Reshaping a nanobody against a putative alkylmercury lyase

The target is a putative alkylmercury lyase from bacteria, possibly one domain of a larger protein. The site is made mostly of loops, with a little helix.

Target sequence: MSIEKIEFLFFQGCPNSEPTYKNLMEALKELNINIPIKSIDVKDLETAQKVKFMGSPSIYVNGIDIYTNKEPDQISYSCRTFNINGNISGVIPKEFIKEKLKNFL

Starting nanobody: QLQLVESGGGLVQPGGSLRLSCEASGFTFSNYVMGWYRQAPGKQRELVAFILTNGHALYADSVKGRFTISRDNAKNTVYLQMNSLRPEDTAIYYCAKSLFAGAAILGEEGWYWGKGTPVTVSS

The predicted pose of the binder on its target:
Amino acid sequence: MSIEKIEFLFFQGCPNSEPTYKNLMEALKELNINIPIKSIDVKDLETAQKVKFMGSPSIYVNGIDIYTNKEPDQISYSCRTFNINGNISGVIPKEFIKEKLKNFL
Amino acid sequence: QLQLVESGGGLVQPGGSLRLSCEASGFTFSNYVMGWYRQAPGKQRELVAFILTNGHALYADSVKGRFTISRDNAKNTVYLQMNSLRPEDTAIYYCAKSLFAGAAILGEEGWYWGKGTPVTVSS
Repeated sequence: MSIEKIEFLFFQGCPNSEPTYKNLMEALKELNINIPIKSIDVKDLETAQKVKFMGSPSIYVNGIDIYTNKEPDQISYSCRTFNINGNISGVIPKEFIKEKLKNFL
Repeated sequence: QLQLVESGGGLVQPGGSLRLSCEASGFTFSNYVMGWYRQAPGKQRELVAFILTNGHALYADSVKGRFTISRDNAKNTVYLQMNSLRPEDTAIYYCAKSLFAGAAILGEEGWYWGKGTPVTVSS
């Protein structure tokens, strides 16, 4: 089992996209993962359906949403929030991303 | 009680304009995504447009550039300005409220529907 693709999905107007993207870049660097990030700006309904968008931001590794640990099963257009260890935030923390990436190594 | 009341439909000639309004009550309007769906005779209900709580809007390709969705949170009202109307725009237009605060789930199961307002575009 190896990482084959990393997708970062967002739309303009959600303020938590940029800090989450920075966290993802740092997580990949710290784990020495050389797979490029495919960034997708979800500008329209066709794109949202094609990529199975779950809101902004989303990180999919091999088509698995790292927050739910499942393939996306519902398409949603929202500024996403996350409950990680009781902390509710719109930003996915770097250490959470690292933990999820390690499950693919 | 949750209510969505559409108005502004009617008969219009091709190339004309209409403005639909939807007055909402029974929920905190500013917390929900609002939208418009339409159903033409013999066709499935389709998404026309929706507008997020922050004003970000998305449109179906078939109406992009001709229709504009907007909202007035002070009046609990969402609008659809329809310009350059075509016969294929003939449908019943439904105001829609997202089921969950802040999120548009794409699909009929993700919305609460108004009663609809008919729009006919005909010579």

Structures and binding effects here are model predictions, so experiments might show something different. Residues are numbered sequentially along each chain, without an antibody numbering scheme.

At the start, the nanobody's CDR2 residues Phe50, Leu52, His56 and Leu58 cover a largely nonpolar patch formed by target Phe11, Leu45 and Tyr77. CDR3 runs beside the target loop from Gln74 to Ser78. Each design makes swaps in the best nanobody so far, called the parent, and they carry forward only if the design improves on it.

Q: Does A103H+A104H leave the nanobody's affinity intact?

A: No, predicted affinity drops sharply. In the parent's CDR3, Ala103 grazes target Ser76, Tyr77 and Ser78, while Ala104 hydrogen-bonds to Tyr77, backbone to backbone. The variant has no reliable pose, perhaps because two rings crowd this close approach.

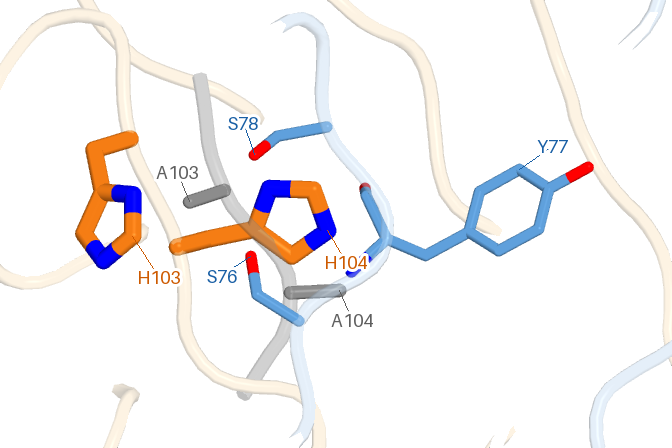
A103H+A104H near target Ser76, Tyr77 and Ser78, with old side chains gray, new ones orange and target residues blue. The close-ups each come from a single predicted structure, whose polar contacts are dashed; only those that persist from model to model count as bonds in the text.

Q: Would F50L+L58I hurt the nanobody's grip?

A: Yes, it is expected to weaken binding. CDR2's Phe50 and Leu58 both rest against target Leu45 and Tyr77. Losing a ring and moving a branch may spoil that fit, though the new contacts are uncertain.

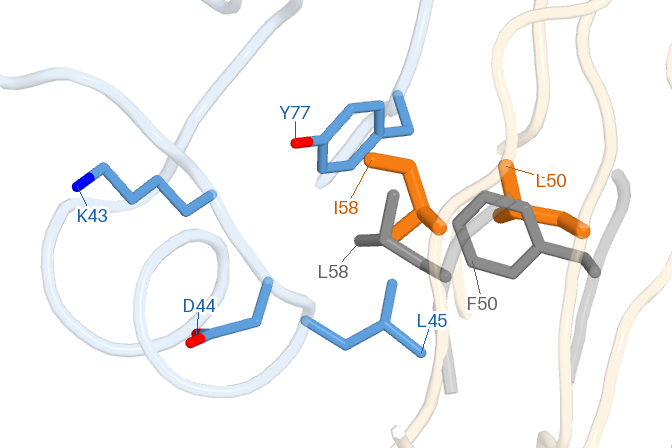
F50L+L58I beside target Asp44, Leu45 and Tyr77.

Q: Could F50L+G102N+L106I give a tighter hold?

A: No, the modelled hold stays similar, and the parent is kept. Nanobody Leu50 retains target Tyr77, and CDR3's Ile106 retains its packing and backbone bond with target Ile75, but both lose target Leu45. Nanobody Asn102 only brushes target Ser78. A new salt bridge from nanobody Lys64 to target Asp44, and a hydrogen bond from the nanobody's Ala104 backbone to target Ser76, may compensate.

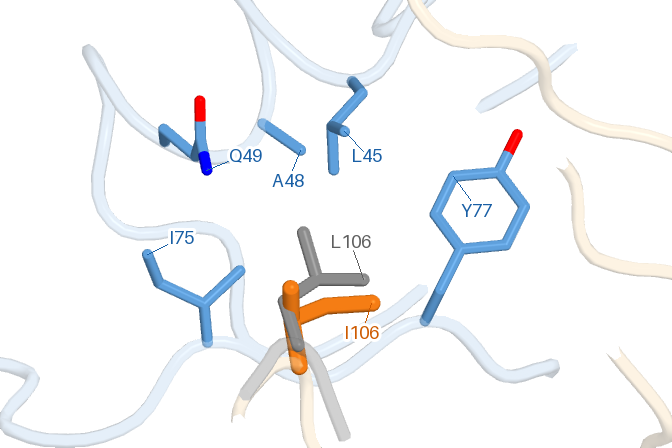
L106I among target Leu45, Ile75 and Tyr77.

Q: Tighter or looser binding after T53V+A104V+G107N?

A: Looser, by prediction, with no dependable pose. Thr53 in CDR2 and Gly107 in CDR3 have no lasting target contact in the parent. A branched valine at nanobody position 104 might disturb the backbone bond to target Tyr77, or the other swaps might reshape their loops.

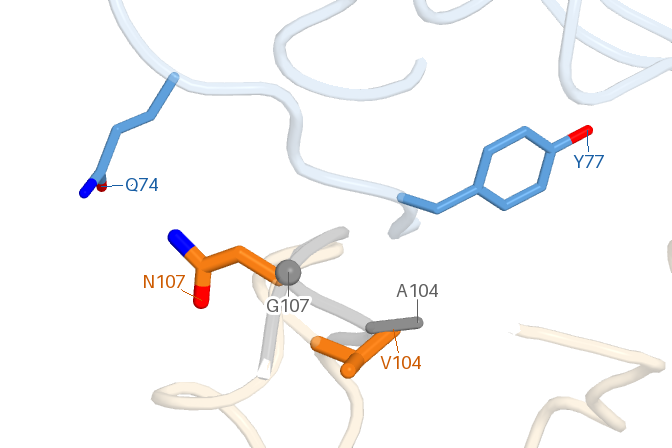
A104V+G107N with target Gln74 and Tyr77.

Q: If the parent acquires L52F+G102L+I105N, which way would binding move?

A: Far downward, the model suggests. Nanobody Leu52 sits against target Phe11 and Tyr77, and nanobody Ile105 against target Gln74. The design enlarges the first, makes the second polar and removes a flexible CDR3 glycine. Its placement is too uncertain to show which matters.

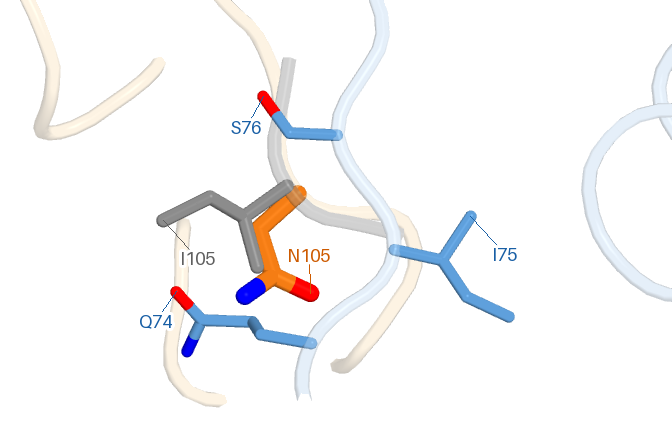
I105N laid onto the parent's pose, near target Gln74, Ile75 and Ser76.

Q: Is the nanobody improved by F50N+L58D+L106F?

A: It appears not; computed binding worsens greatly, and no clear pose emerges. All three original side chains touch target Leu45. Polar replacements in CDR2 probably suit that greasy surface poorly, and nanobody Asp58 could also repel target Asp44.

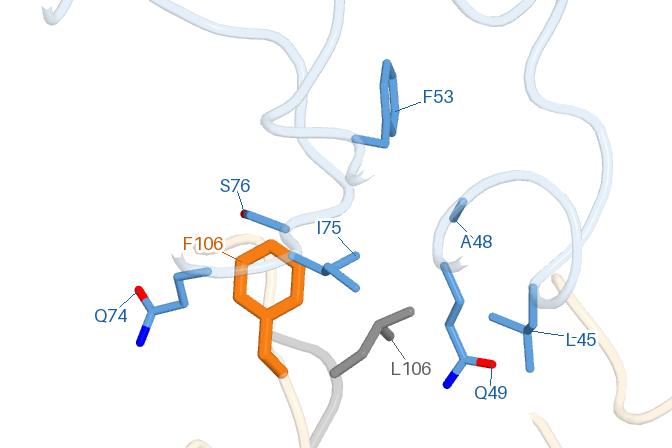
L106F laid onto the parent's pose, near target Leu45, Ala48, Gln49 and Ile75.

Q: Does V33D+A104V leave affinity intact?

A: No, predicted affinity drops, and the pose is unresolved. Val33 in CDR1 makes no consistent target contact, so any harm from a charge there may be indirect. A104V again accompanies a loss, hinting that the stretch beside target Tyr77 prefers a small residue.

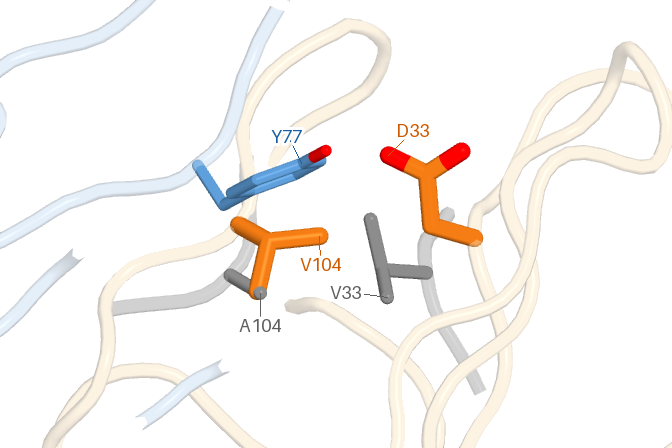
V33D+A104V with target Tyr77.

Q: Would L52K+A103S+I105L hurt the grip?

A: Yes, modelled binding weakens severely. Nanobody Lys52 brings a charge where leucine meets the rings of target Phe11 and Tyr77, a plausible cost. Without a trustworthy pose, the milder CDR3 swaps along the target's Gln74 to Ser78 loop remain suspects too.

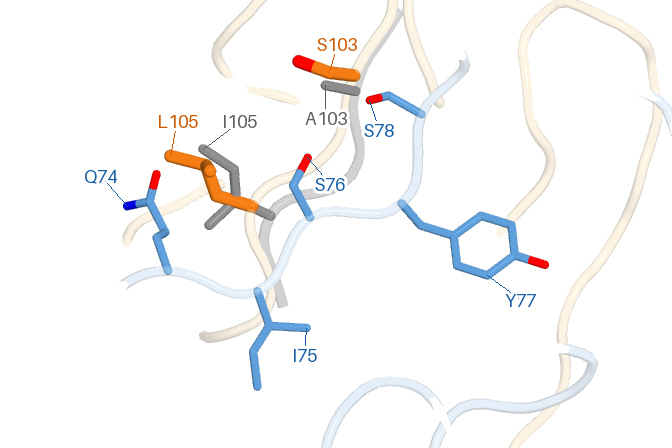
A103S+I105L laid onto the parent's pose, along target Gln74 to Ser78.

Q: Could H56F+A104F tighten the hold?

A: No, a much looser hold is predicted, with no settled pose. Nanobody His56 touches target Phe11 and hydrogen-bonds to target Tyr77, a bond phenylalanine's side chain cannot make. A ring at nanobody position 104 may also obstruct the backbone pairing. This design cannot separate the two.

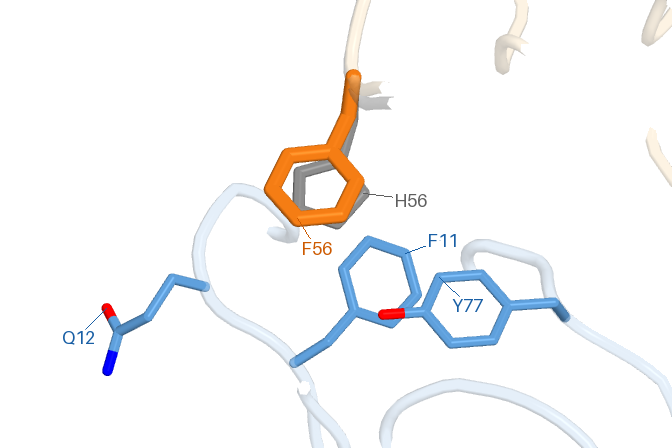
H56F laid onto the parent's pose, near target Phe11, Gln12 and Tyr77.

Q: Tighter or looser after F50W+G102L+L106D?

A: Much looser in the model, which cannot place the variant reliably. Nanobody Leu106 nestles against target Leu45 and Ile75, where burying aspartate should be costly. Extra bulk at nanobody positions 50 and 102, both near target Tyr77, may add strain.

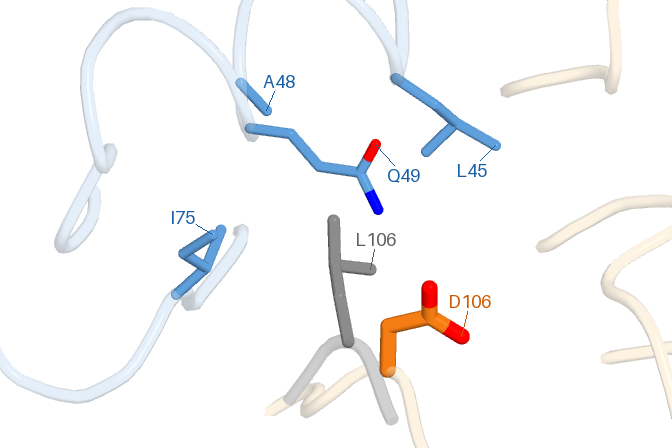
L106D laid onto the parent's pose, near target Leu45, Ala48, Gln49 and Ile75.

Q: If the parent takes on H56F+L99N+A103I, where does binding go?

A: Far upward, by prediction, and this becomes the parent. Nanobody Ile103 packs against target Ser78, which alanine only skims, and nanobody Phe56 lies on target Phe11 and Gly13. CDR3 position 99 has no stable contact before or after. The new packing may outweigh two losses, nanobody Phe50 with target Leu45 and nanobody Leu52 with target Tyr77, though no swap earns sole credit. Since H56F is tolerated here, A104F looks the likelier problem in their earlier pairing.

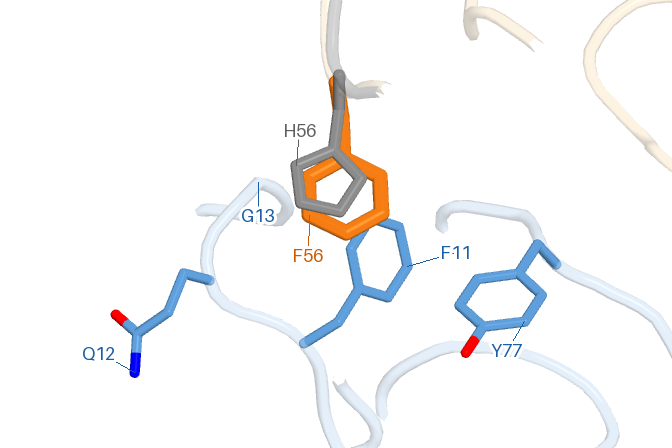
H56F with target Phe11, Gln12, Gly13 and Tyr77.

Q: Is the new parent improved by F56R+I105R?

A: It appears not; computed binding is far worse. Nanobody Arg56 trades ring packing for hydrogen bonds to target Tyr77 and the Gln12 backbone, while nanobody Arg105 adds one to target Gln74. The nanobody's Phe50 and Leu52 recover their lost contacts, but its Asn54 loses a hydrogen bond that the parent makes to the target's Gly13 backbone. The new bonds may not repay the cost of stripping water from two charges.

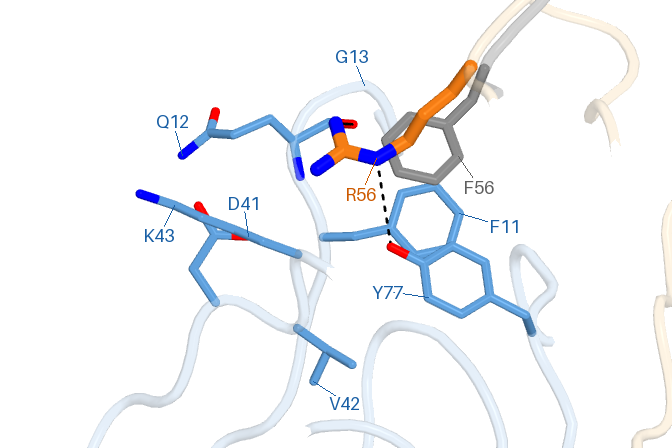
F56R near target Phe11, Gln12, Gly13 and Tyr77.

Q: Does affinity survive N54W+L58I+I105H intact?

A: No, it is expected to drop. In CDR2, Trp54 exchanges the bond to target Gly13 for packing on target Phe11 and Cys79, Ile58 keeps target Leu45 and Tyr77, and Phe50 regains that leucine. CDR3's His105 reaches target Ser76 as well as Gln74. The lost hydrogen bond may matter more than the added packing.

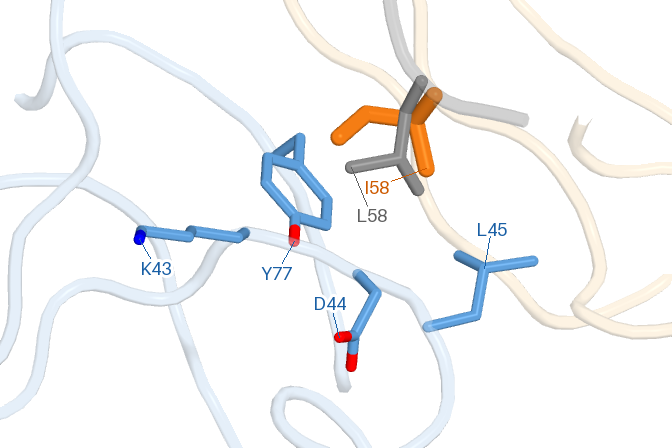
L58I beside target Asp44, Leu45 and Tyr77.

Q: Would F56L+L58W hurt the grip?

A: Yes, predicted binding falls steeply, leaving no convincing pose. Nanobody Leu56 lacks the flat ring that covers target Phe11 and Gly13, and nanobody Trp58 may be too large for leucine's place against target Leu45 and Tyr77.

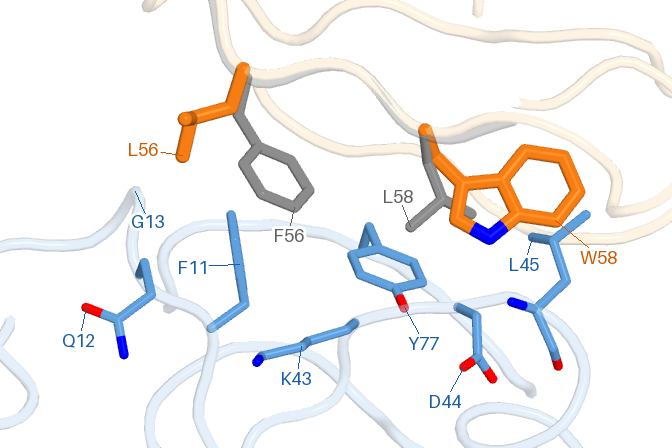
F56L+L58W laid onto the parent's pose, near target Phe11, Gly13, Leu45 and Tyr77.

Q: Could L52H+I103V give a tighter hold?

A: No, the modelled hold is much looser. Nanobody His52 gives up leucine's contact with target Phe11 for a hydrogen bond to the target's Tyr77 backbone. Nanobody Val103 still meets target Ser78, with a shorter side chain. Both swaps reduce nonpolar surface, which may explain the loss.

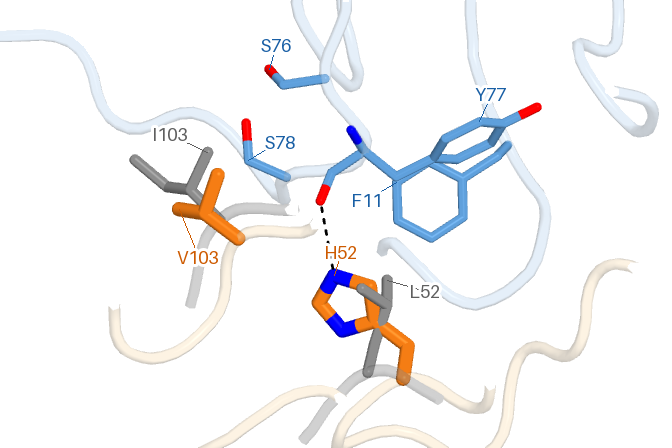
L52H+I103V with target Phe11, Tyr77 and Ser78.

Q: Tighter or looser after F50V+L58F?

A: Far looser, by prediction. The parent's Phe50 and Leu58 share target Tyr77, and the leucine also reaches target Leu45. Shrinking one and enlarging the other probably fails to rebuild that surface, though the variant's pose is unclear.

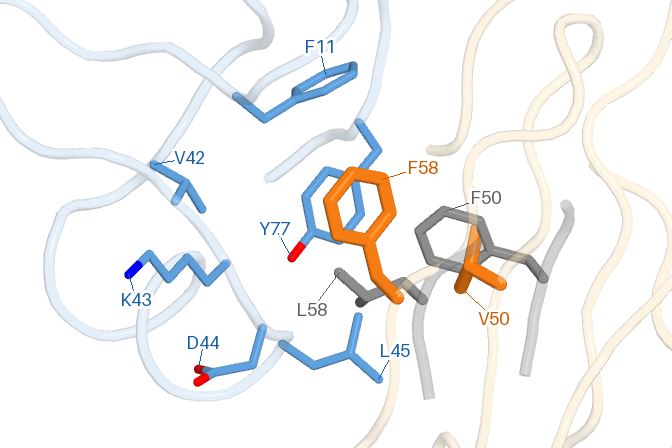
F50V+L58F near target Phe11, Asp44, Leu45 and Tyr77.

Q: If the parent acquires Y59F+G107S, which way would binding move?

A: Upward, the model suggests, and both swaps carry forward. CDR2's Tyr59 only brushes target Leu45, and neither Phe59 nor CDR3's Ser107 keeps up a target contact. Their contacts do not explain the gain. Replacing glycine might steady CDR3, but that is a guess.

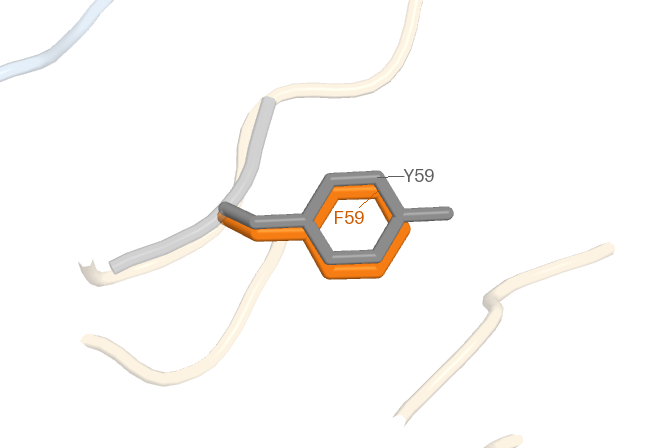
Y59F, with no target residue close enough to draw.

Q: Is this parent improved by F56L+G102T+L106F?

A: It appears not; predicted binding worsens greatly. Nanobody Phe106 keeps the backbone bond to target Ile75 and spreads onto target Leu45, Ala48, Gln49 and Ser76. Nanobody Lys64 gains a salt bridge to target Asp44, nanobody Leu52 regains target Tyr77, and CDR3 position 102 stays peripheral. However, nanobody Leu56 keeps only target Phe11, where this parent's ring also meets Tyr77, and nanobody Asn54 loses its bond to target Gly13. Those CDR2 losses may outweigh the gains.

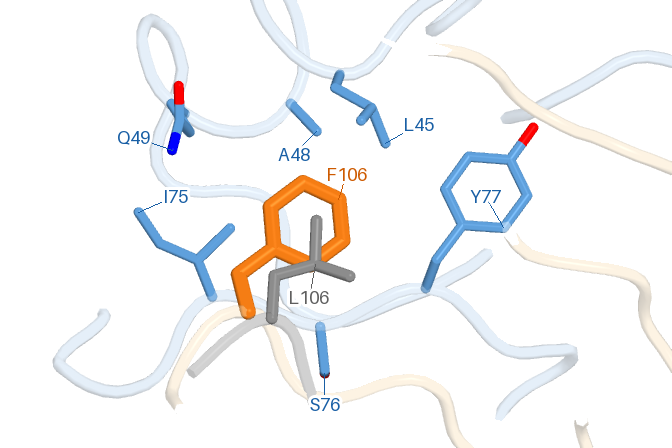
L106F among target Leu45, Ala48, Gln49, Ile75, Ser76 and Tyr77.

The best design overall carries H56F+Y59F+L99N+A103I+G107S. It is predicted to bind far better than the start, with a confidently modelled interface.

Final nanobody: QLQLVESGGGLVQPGGSLRLSCEASGFTFSNYVMGWYRQAPGKQRELVAFILTNGFALFADSVKGRFTISRDNAKNTVYLQMNSLRPEDTAIYYCAKSNFAGIAILSEEGWYWGKGTPVTVSS

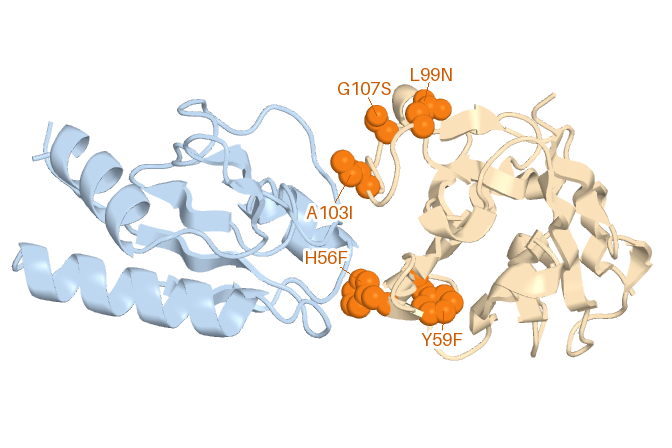
The whole final complex, with the target pale blue, the nanobody pale orange and side chains that differ from the start as orange spheres.

The predictions favor a closely fitted, nonpolar nanobody face over target Phe11, Leu45 and Tyr77. On the nanobody, that means phenylalanines at 50 and 56 and leucines at 52 and 58, joined by framework Leu47, with Asn54 bonding to the target's Gly13 backbone. In CDR3, they favor a small Ala104 and an aliphatic Leu106, whose backbones pair with target Tyr77 and Ile75, plus isoleucines at 103 and 105 against target Ser78 and Gln74. Nanobody Phe59, Asn99 and Ser107 accompany the gains without an evident contact role.

Because swaps always come in groups, the cautions are inferences. The predictions disfavor charged or polar replacements in the nanobody's nonpolar face, larger residues at its positions 58 and 104, and loss of its Asn54 bond. Extra contacts elsewhere do not reliably make up for disturbing that fit.